# LYR motif-containing protein 2: an antibody Fv, swap by swap

Our target is LYR motif-containing protein 2 from Mycena, and the binder is an antibody Fv.

Target: MVLTLRHFILKQQVFNLYRYAIRNTRAIHDPLTRKETIMWIRAEFERNRHLTDLALIEDKLKMGRRELKQVLPTASSSSHSH

Starting heavy and light chains: VH: EVKLLESGPGLVQPSQTLSLTCTVSGFKRNPIWASWVRQPPGKGLEWIAAISLFGSEDYNSALKSRLSINRDTSKSQVFLKMNSLQTEDTAIYFCTRRGLNEIGWYWGPGTMVTVSS VL: DIQMTQSPPSLSASLGDKVTITCQASQDLNFLVAWYQQKPGKAPRQLIRYMPSLSLGTPSRFSGSGSGRDFSFSISNVASEDIASYYCLQRFPSMTFGAGTKLEIK

Backbone model:
């Protein structure tokens, strides 16, 4: 498979999403829960690092962005409980 | 409150396909992970399949050829399909799910599936 | 796949006893072993999410220890409400339950 400029652009976007995911685990209060979540996030990105199909990579990025915003807490969301 | 509920056919015949649905409500955010676990009568717990945040699927290697796990995040539903049922697939099937900021896993009450002629 | 060898398959104890259940993994684990309780007709309940951390609502008489491949779970001061089956579980990278230990009170 010959890699194109678009593959490199998408690879950078994958790394940015990974960094976003890890950074936002700082909002998880329990240290063990945070550690477990980081392990799962790393495993998820490692599972997909060998993908070369552009359409599949783009679809997983779109889904990943949407799902991560839905599931990762922020510092402000913890203050909205109760 | 968090509620999980498995739904399935109850009684099925050998060689048919099992379809199970896990529905969840009460999570503040979509759960990260979903898993199916079964328990044959009088026996222990056996993990079957899991689906993770990005839709990655993991299957029990002994059952993998007959299994498919899917989800619909807009409806907070997770599905399990198992082909080529045999009598030894008779079990209670549990759905279990984990929220991101939750310490533990939530379990449904389980649904009994009996495979019999 | 990781194998989890749990023993004993059953225990009989008197009220107030201390009992211990063991699990041995087929490879070294990163202390990612959980312990579950299942009462008859009920869904499993997590008692210990990762050693040694008790899950919310777990009485302090439950404890877990171990490292590497060898893990143990203890119930001190066994009470009648502890009649159940107990399972070890490892969850990363895949999930594997031990075969279970049935606890009875004589």

Structures and outcomes alike are computed: a prediction model judges each interface, and no experiment has checked it. Numbering simply runs along each chain as shown.

## Heavy CDR-H1 and CDR-H2

The first candidate carries three heavy-chain swaps, S52T + D58N + E102V. In CDR-H2, S52 hydrogen-bonds to target E44 and D58 forms a salt bridge with target R47. In CDR-H3, E102 only grazes target T33. Here's what the trio does to this binder: it leaves predicted affinity about unchanged, so the starting design stays the current lead. T52 keeps the bond to E44, N58 makes only slight contact with R47, and V102 has no steady contact. Probably the hydroxyl shared by serine and threonine is what matters at 52.

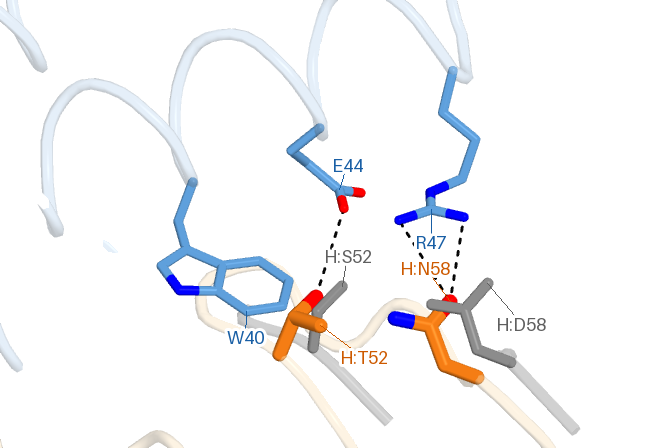
Heavy S52T and D58N in close-up, old side chains gray, new ones orange, and target W40, E44 and R47 blue. Here and below, any dashes link polar atoms that lie close in one sampled model; the text follows the consensus of the predictions, so the two can differ.

Next, heavy N30H + I32L + L53A. In CDR-H1, N30 sits lightly near target Q70 and V71, while I32 packs against V71. In CDR-H2, L53 rests on target L68. The N30H + I32L + L53A variant binds the target better, by prediction, and becomes the current lead. H30 now hydrogen-bonds to E67, pairs backbone to backbone with Q70 and packs against it. L32 reaches T37, W40 and V71, and A53 trades L68 for V71. A polar histidine beside acidic E67 looks favorable, but the three swaps can't be separated.

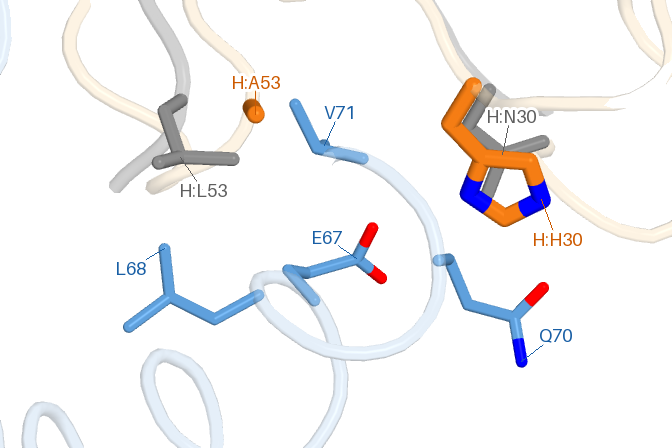
Heavy L53A and N30H in close-up, with target E67, L68, Q70 and V71.

## The light-chain framework

Now a single swap, light R49N. R49 forms a salt bridge with target D30 and hydrogen-bonds to target T33. Scoring light R49N suggests poorer binding to the target, so the lead stands. N49 keeps only a faint contact with T33. Heavy L100 and N101 gain contacts with T37 and I28, yet they don't make up the difference. The likely reason is charge: neutral asparagine can't replace arginine's salt bridge to an aspartate.

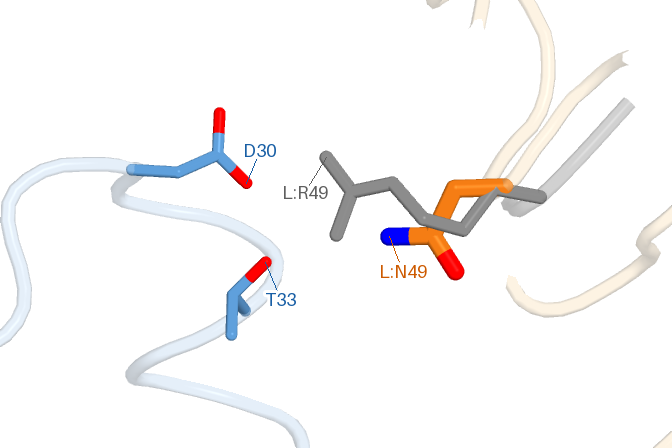
Light R49N in close-up, with target D30 and T33.

## Around the middle of CDR-H2

Another lone swap, heavy F54L. F54 packs against target E44, F45 and L68. Here's what F54L does to this binder: it raises predicted affinity by a large margin, and it becomes the current lead. L54 touches W40, E44, M63 and L68, while neighboring heavy S52 and A53 now pack against W40 too. My inference is size: the smaller leucine seems to let this stretch of the loop settle more closely around W40.

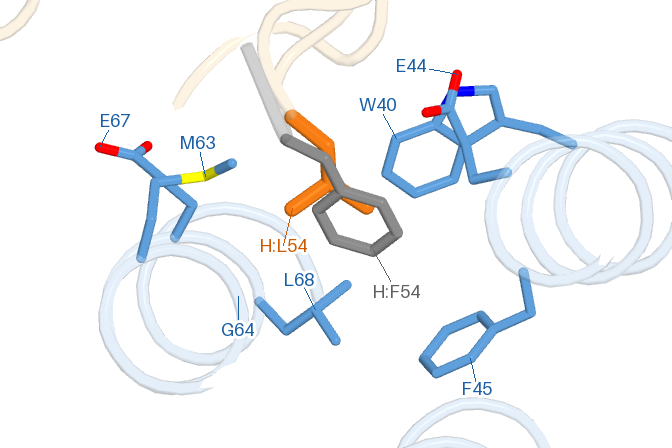
Heavy F54L in close-up, with target W40, E44, F45, M63, G64, E67 and L68.

The next candidate pairs heavy G55A with light R91Y, in CDR-L3. Neither G55 nor R91 holds a steady target contact. The G55A + R91Y variant binds the target better, probably, going by the model, and it is the new current lead. The new residues add little directly: A55 comes near M63, and Y91 near E36. Elsewhere, light R49 now forms a salt bridge with E36 and light Y50 hydrogen-bonds to T33, while heavy R29 loses contacts with V71 and L72. The contacts don't say which swap helps, or quite why.

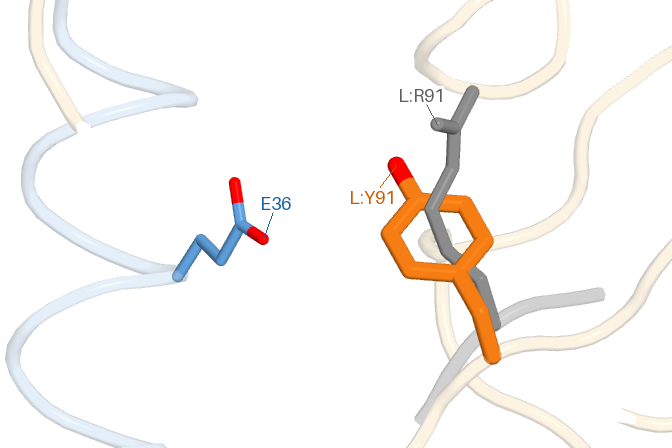
Light R91Y in close-up, with target E36.

Back to heavy position 52, with S52W + I103N. S52 still hydrogen-bonds to E44; I103, in CDR-H3, has no steady target contact. Scoring S52W + I103N suggests much poorer binding to the target, and the lead stays. W52 packs against W40 and E44, but the serine's hydrogen bond is gone. H30 loses E67, and both L32 and A53 come away from W40. N103 still touches nothing steadily. The bulky tryptophan probably crowds its neighbors.

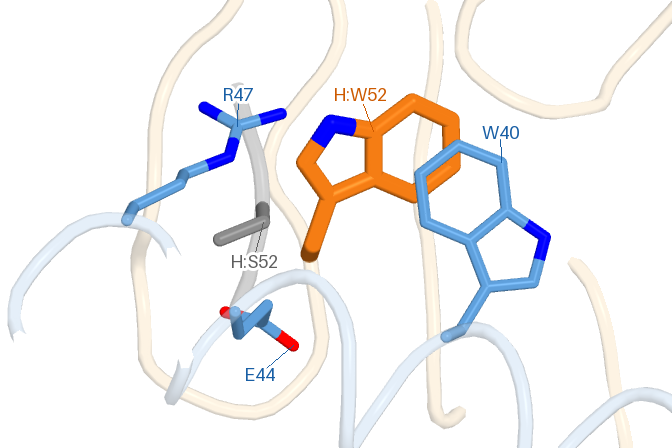
Heavy S52W in close-up, with target W40, E44 and R47.

Here S52W comes with heavy S56N. Besides S52's bond to E44, S56 makes its own hydrogen bond to E44 and packs against target R47. Here's what S52W + S56N does to this binder: it lowers predicted affinity by a wide margin, so the lead holds. N56 keeps both of the serine's contacts. W52 again lies on W40 and E44, while H30 loses its bonds to E67 and Q70. Since N56 holds on, crowding by W52 is the likelier problem, though the pair isn't separated.

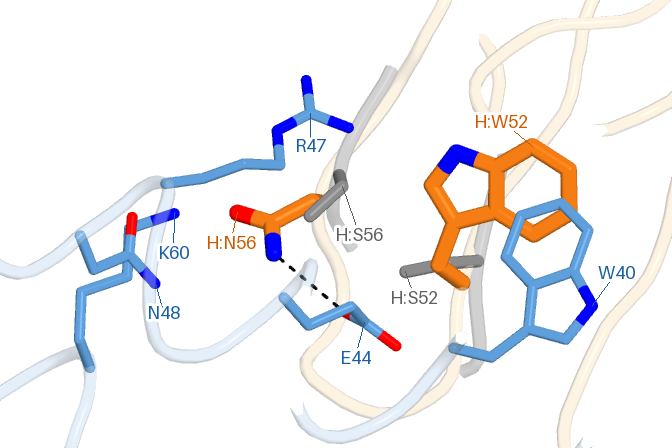
Heavy S56N and S52W in close-up, with target W40, E44, R47, N48 and K60.

Now three heavy swaps, W33I + S52W + I103N. W33, in CDR-H1, packs against target W40; S52 bonds to E44; I103 has no steady contact. The W33I + S52W + I103N variant binds the target far worse, as modelled, and the lead is unchanged. I33 still touches W40, and W52 takes up W40 and E44. But A53 and L54 both lose W40, and H30 loses E67. Again the large indole may be displacing smaller side chains, and nothing here isolates W33I.

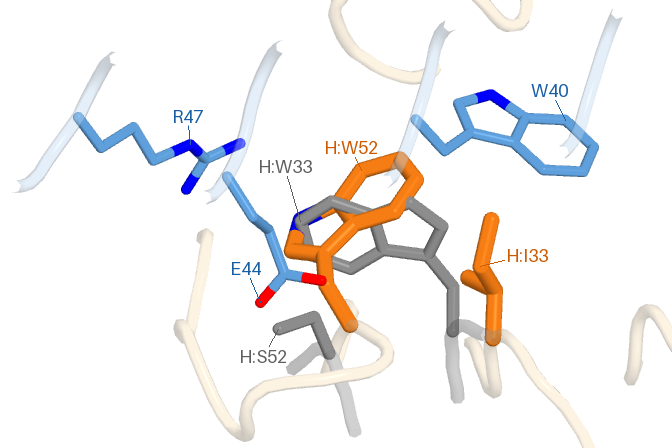
Heavy S52W and W33I in close-up, with target W40, E44 and R47.

## Heavy CDR-H3 and the rim of CDR-H2

On to a single swap in CDR-H3, heavy R98F. R98 forms a salt bridge with target E36. Scoring R98F suggests poorer binding to the target, and the lead remains. F98 only brushes T33 and E36. Heavy R71 picks up a salt bridge with E67, without rescuing the prediction. An aromatic ring has no positive charge to offer E36, which is the likely cost.

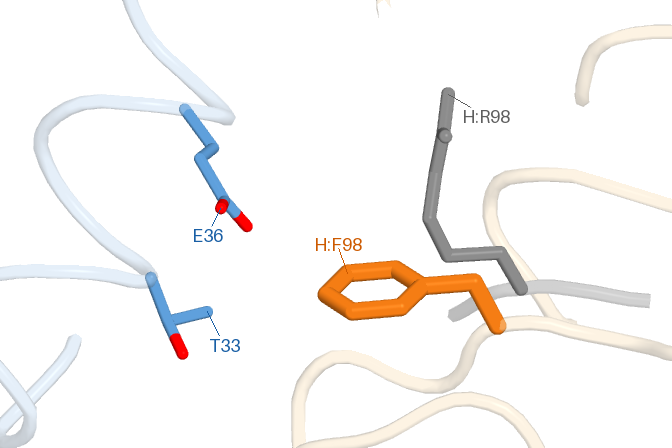
Heavy R98F in close-up, with target T33 and E36.

The next candidate is heavy S56N + R98F. S56 bonds to E44 and packs against R47; R98 has its salt bridge with E36. Here's what S56N + R98F does to this binder: it lowers predicted affinity, and the lead stays put. N56 keeps the hydrogen bond to E44 and packs against E44 and R47, while F98 is left with a weak contact to E36. The lost charge pair at 98 is again the likelier cause.

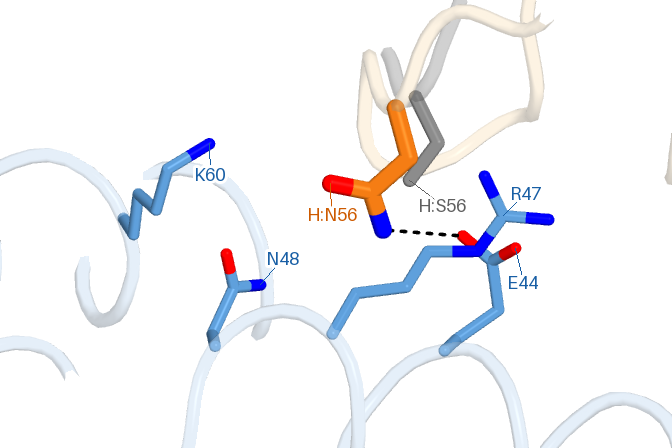
Heavy S56N in close-up, with target E44, R47, N48 and K60.

Heavy D58Q comes alone. D58 forms a salt bridge with R47. The D58Q variant binds the target about equally, in the model's estimate, so the lead isn't replaced. Q58 makes only marginal contact with R47, while heavy R29 gains V71 and light L32 gains M39. This salt bridge seems to add little overall; a neutral polar residue appears to be tolerated.

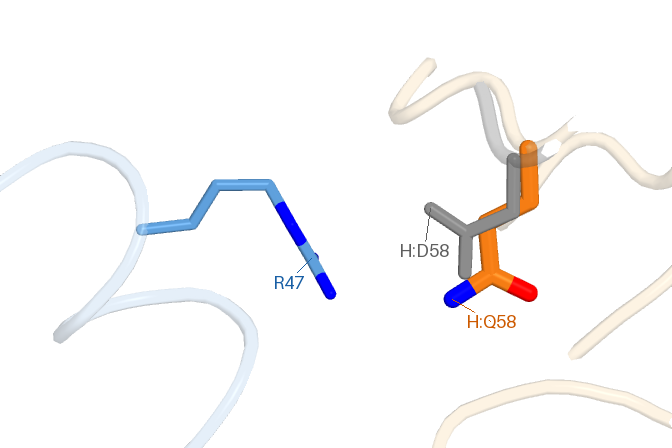
Heavy D58Q in close-up, with target R47.

Then heavy S52W + N101T. S52 bonds to E44; N101, in CDR-H3, has no steady contact. Scoring S52W + N101T suggests far poorer binding to the target, and the lead stands. The whole binding pose shifts. W52 lands on W40 and R47, T101 still contacts nothing steadily, and H30 loses both E67 and Q70. The tryptophan's bulk is a reasonable suspect.

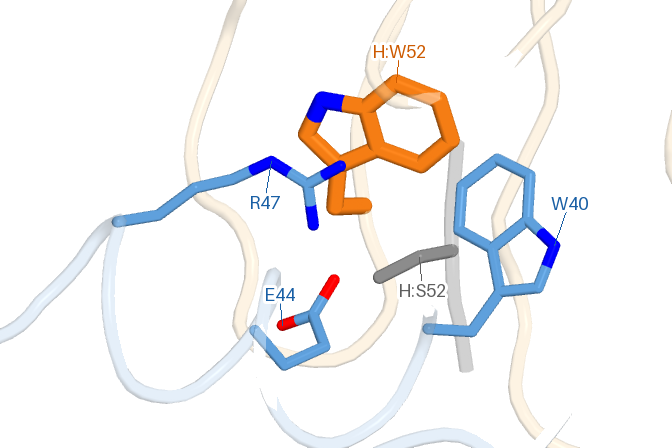
Heavy S52W in close-up, with target W40, E44 and R47.

## Hydrophobic contacts from both chains

This candidate combines heavy L100F with light F31I + F92I. Heavy L100 packs against target I28, T37, V71 and L72. Light F31 covers L32, K35, E36 and M39, and light F92 touches M39 and A43. Here's what the trio does to this binder: it lowers predicted affinity sharply, so the lead holds. F100 actually spreads over more of the target, and I92 still packs, on E36, M39 and W40. But I31 loses all steady contact, perhaps because it is smaller than phenylalanine and lacks the ring.

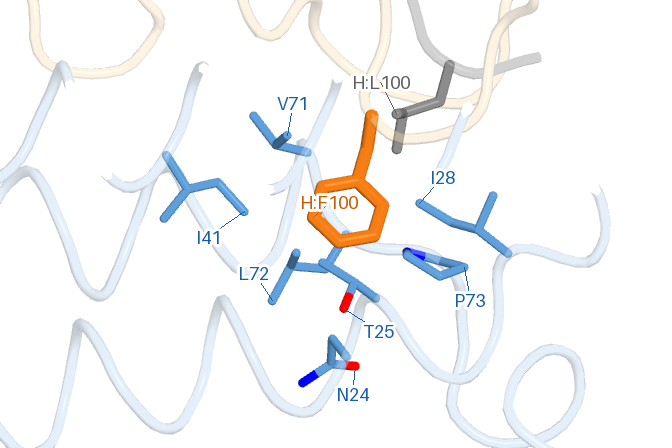
Heavy L100F in close-up, with target N24, T25, I28, I41, V71, L72 and P73.

Next, heavy L32I + S52G + A53L. L32 packs against W40, S52 bonds to E44, and A53 touches W40 and V71. The L32I + S52G + A53L variant binds the target far worse, the model predicts, and the lead is kept. I32 moves to V71, and G52 barely meets E44. L53 bonds to E44 through its backbone and packs on E44, G64 and L68, while L54 loses W40 and M63. Glycine has no side chain with which to replace serine's hydrogen bond, one likely cost among several.

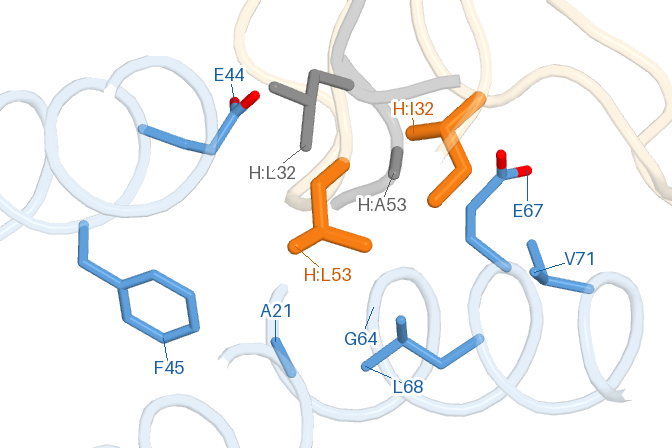
Heavy A53L and L32I in close-up, the old binder laid onto the new pose, with target A21, E44, F45, G64, E67, L68 and V71.

Now heavy L32F with light Y50V. L32 packs against W40. Light Y50, in CDR-L2, packs against L32 and E36 of the target and hydrogen-bonds to T33 and E36. Scoring L32F + Y50V suggests poorer binding to the target, leaving the lead in place. F32 gains E44 and V71 while keeping W40, but V50 is reduced to a slight contact with E36. Valine can't make the tyrosine's side-chain hydrogen bonds, a plausible cause.

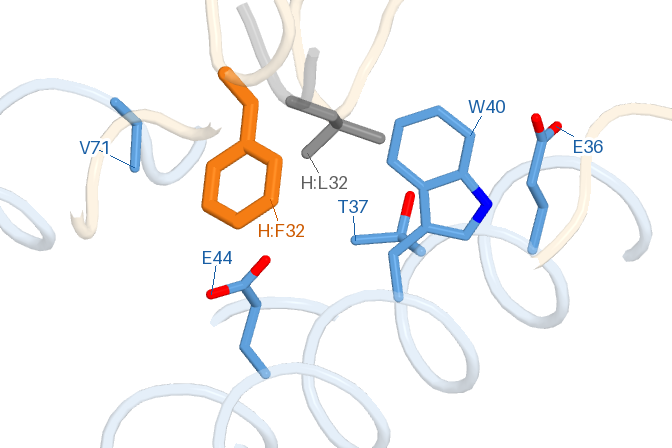
Heavy L32F in close-up, with target E36, T37, W40, E44 and V71.

The next trio is heavy E57Y + L100N with light F31K. E57 only grazes R47, L100 packs against I28, T37, V71 and L72, and F31 covers L32, K35, E36 and M39. Here's what these swaps do to this binder: they lower predicted affinity heavily, and the lead stays. Y57 and K31 have no steady contact, N100 keeps only a hydrogen bond to V71's backbone, and light Y50 loses its bonds to T33 and E36. Polar side chains probably can't replace the lost hydrophobic packing.

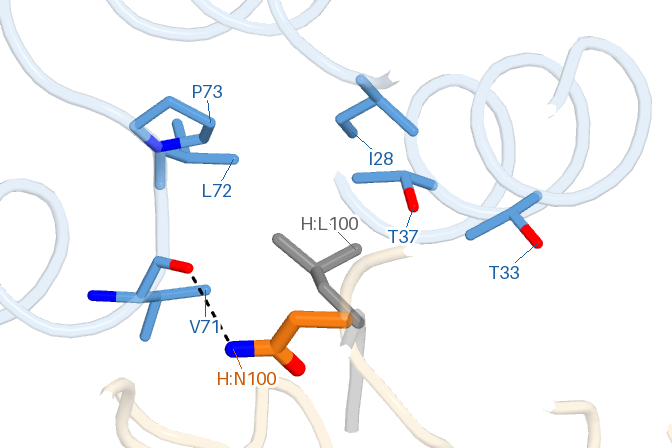
Heavy L100N in close-up, with target I28, T33, T37, V71, L72 and P73.

Last, heavy H30N + S56Y + D58Y. H30 bonds to E67 and Q70, S56 bonds to E44 and packs against R47, and D58 pairs with R47. The H30N + S56Y + D58Y variant binds the target far worse, on the model's reckoning, so the lead is final. N30 keeps Q70 but loses E67. Y56 moves its hydrogen bond to N48, and Y58 bonds to E44. L54 loses W40 and M63, perhaps because two bulky tyrosines disturb the loop.

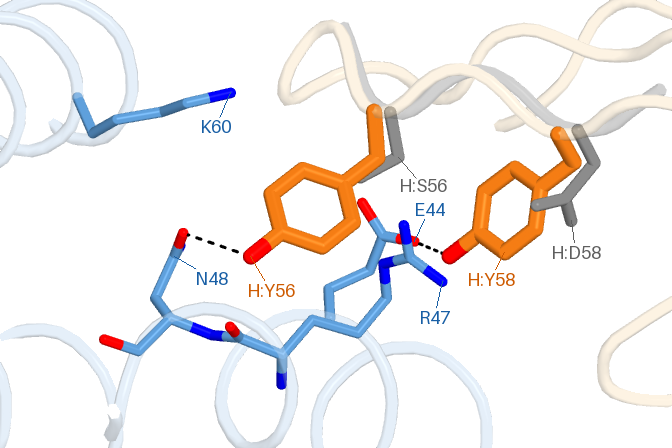
Heavy S56Y and D58Y in close-up, with target E44, R47, N48 and K60.

So the overall best is the lead set by G55A + R91Y, which also carries heavy N30H, I32L, L53A and F54L. It is predicted to bind far better than the starting design.

Final heavy and light chains: VH: EVKLLESGPGLVQPSQTLSLTCTVSGFKRHPLWASWVRQPPGKGLEWIAAISALASEDYNSALKSRLSINRDTSKSQVFLKMNSLQTEDTAIYFCTRRGLNEIGWYWGPGTMVTVSS VL: DIQMTQSPPSLSASLGDKVTITCQASQDLNFLVAWYQQKPGKAPRQLIRYMPSLSLGTPSRFSGSGSGRDFSFSISNVASEDIASYYCLQYFPSMTFGAGTKLEIK

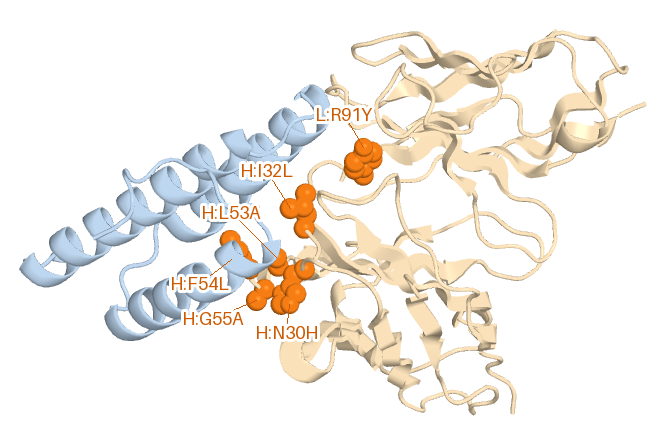
The whole final complex, target pale blue and binder pale orange, with side chains that differ from the start as orange spheres.

## What this target wants from a binder

The predictions favor a compact CDR-H2 against the helices around W40 and E44. The clearest single lesson is leucine over phenylalanine at heavy 54. At heavy 52 they favor a small hydroxyl side chain that bonds to E44; tryptophan did badly in all four combinations, though never alone. Alanine at 53 belongs to a winning trio, and a return to leucine sat in a losing one.

They also favor positive charge facing the target's acids: arginine at light 49 and at heavy 98, each supported by a single swap. Heavy 58 is more forgiving, since neutral polar residues score about level there.

For hydrophobic contact, keep leucine at heavy 32 and 100, and phenylalanine at light 31. Keep tyrosine at light 50, for its hydrogen bonds as well as its packing. Histidine at heavy 30 reaches E67. The evidence for these five comes only from combined swaps, so hold it loosely.

What to avoid, then, is bulk at heavy 52, neutral replacements for those two arginines, and judging a swap by how much it touches: W52 and F100 both make plenty of contact in candidates predicted to bind far worse.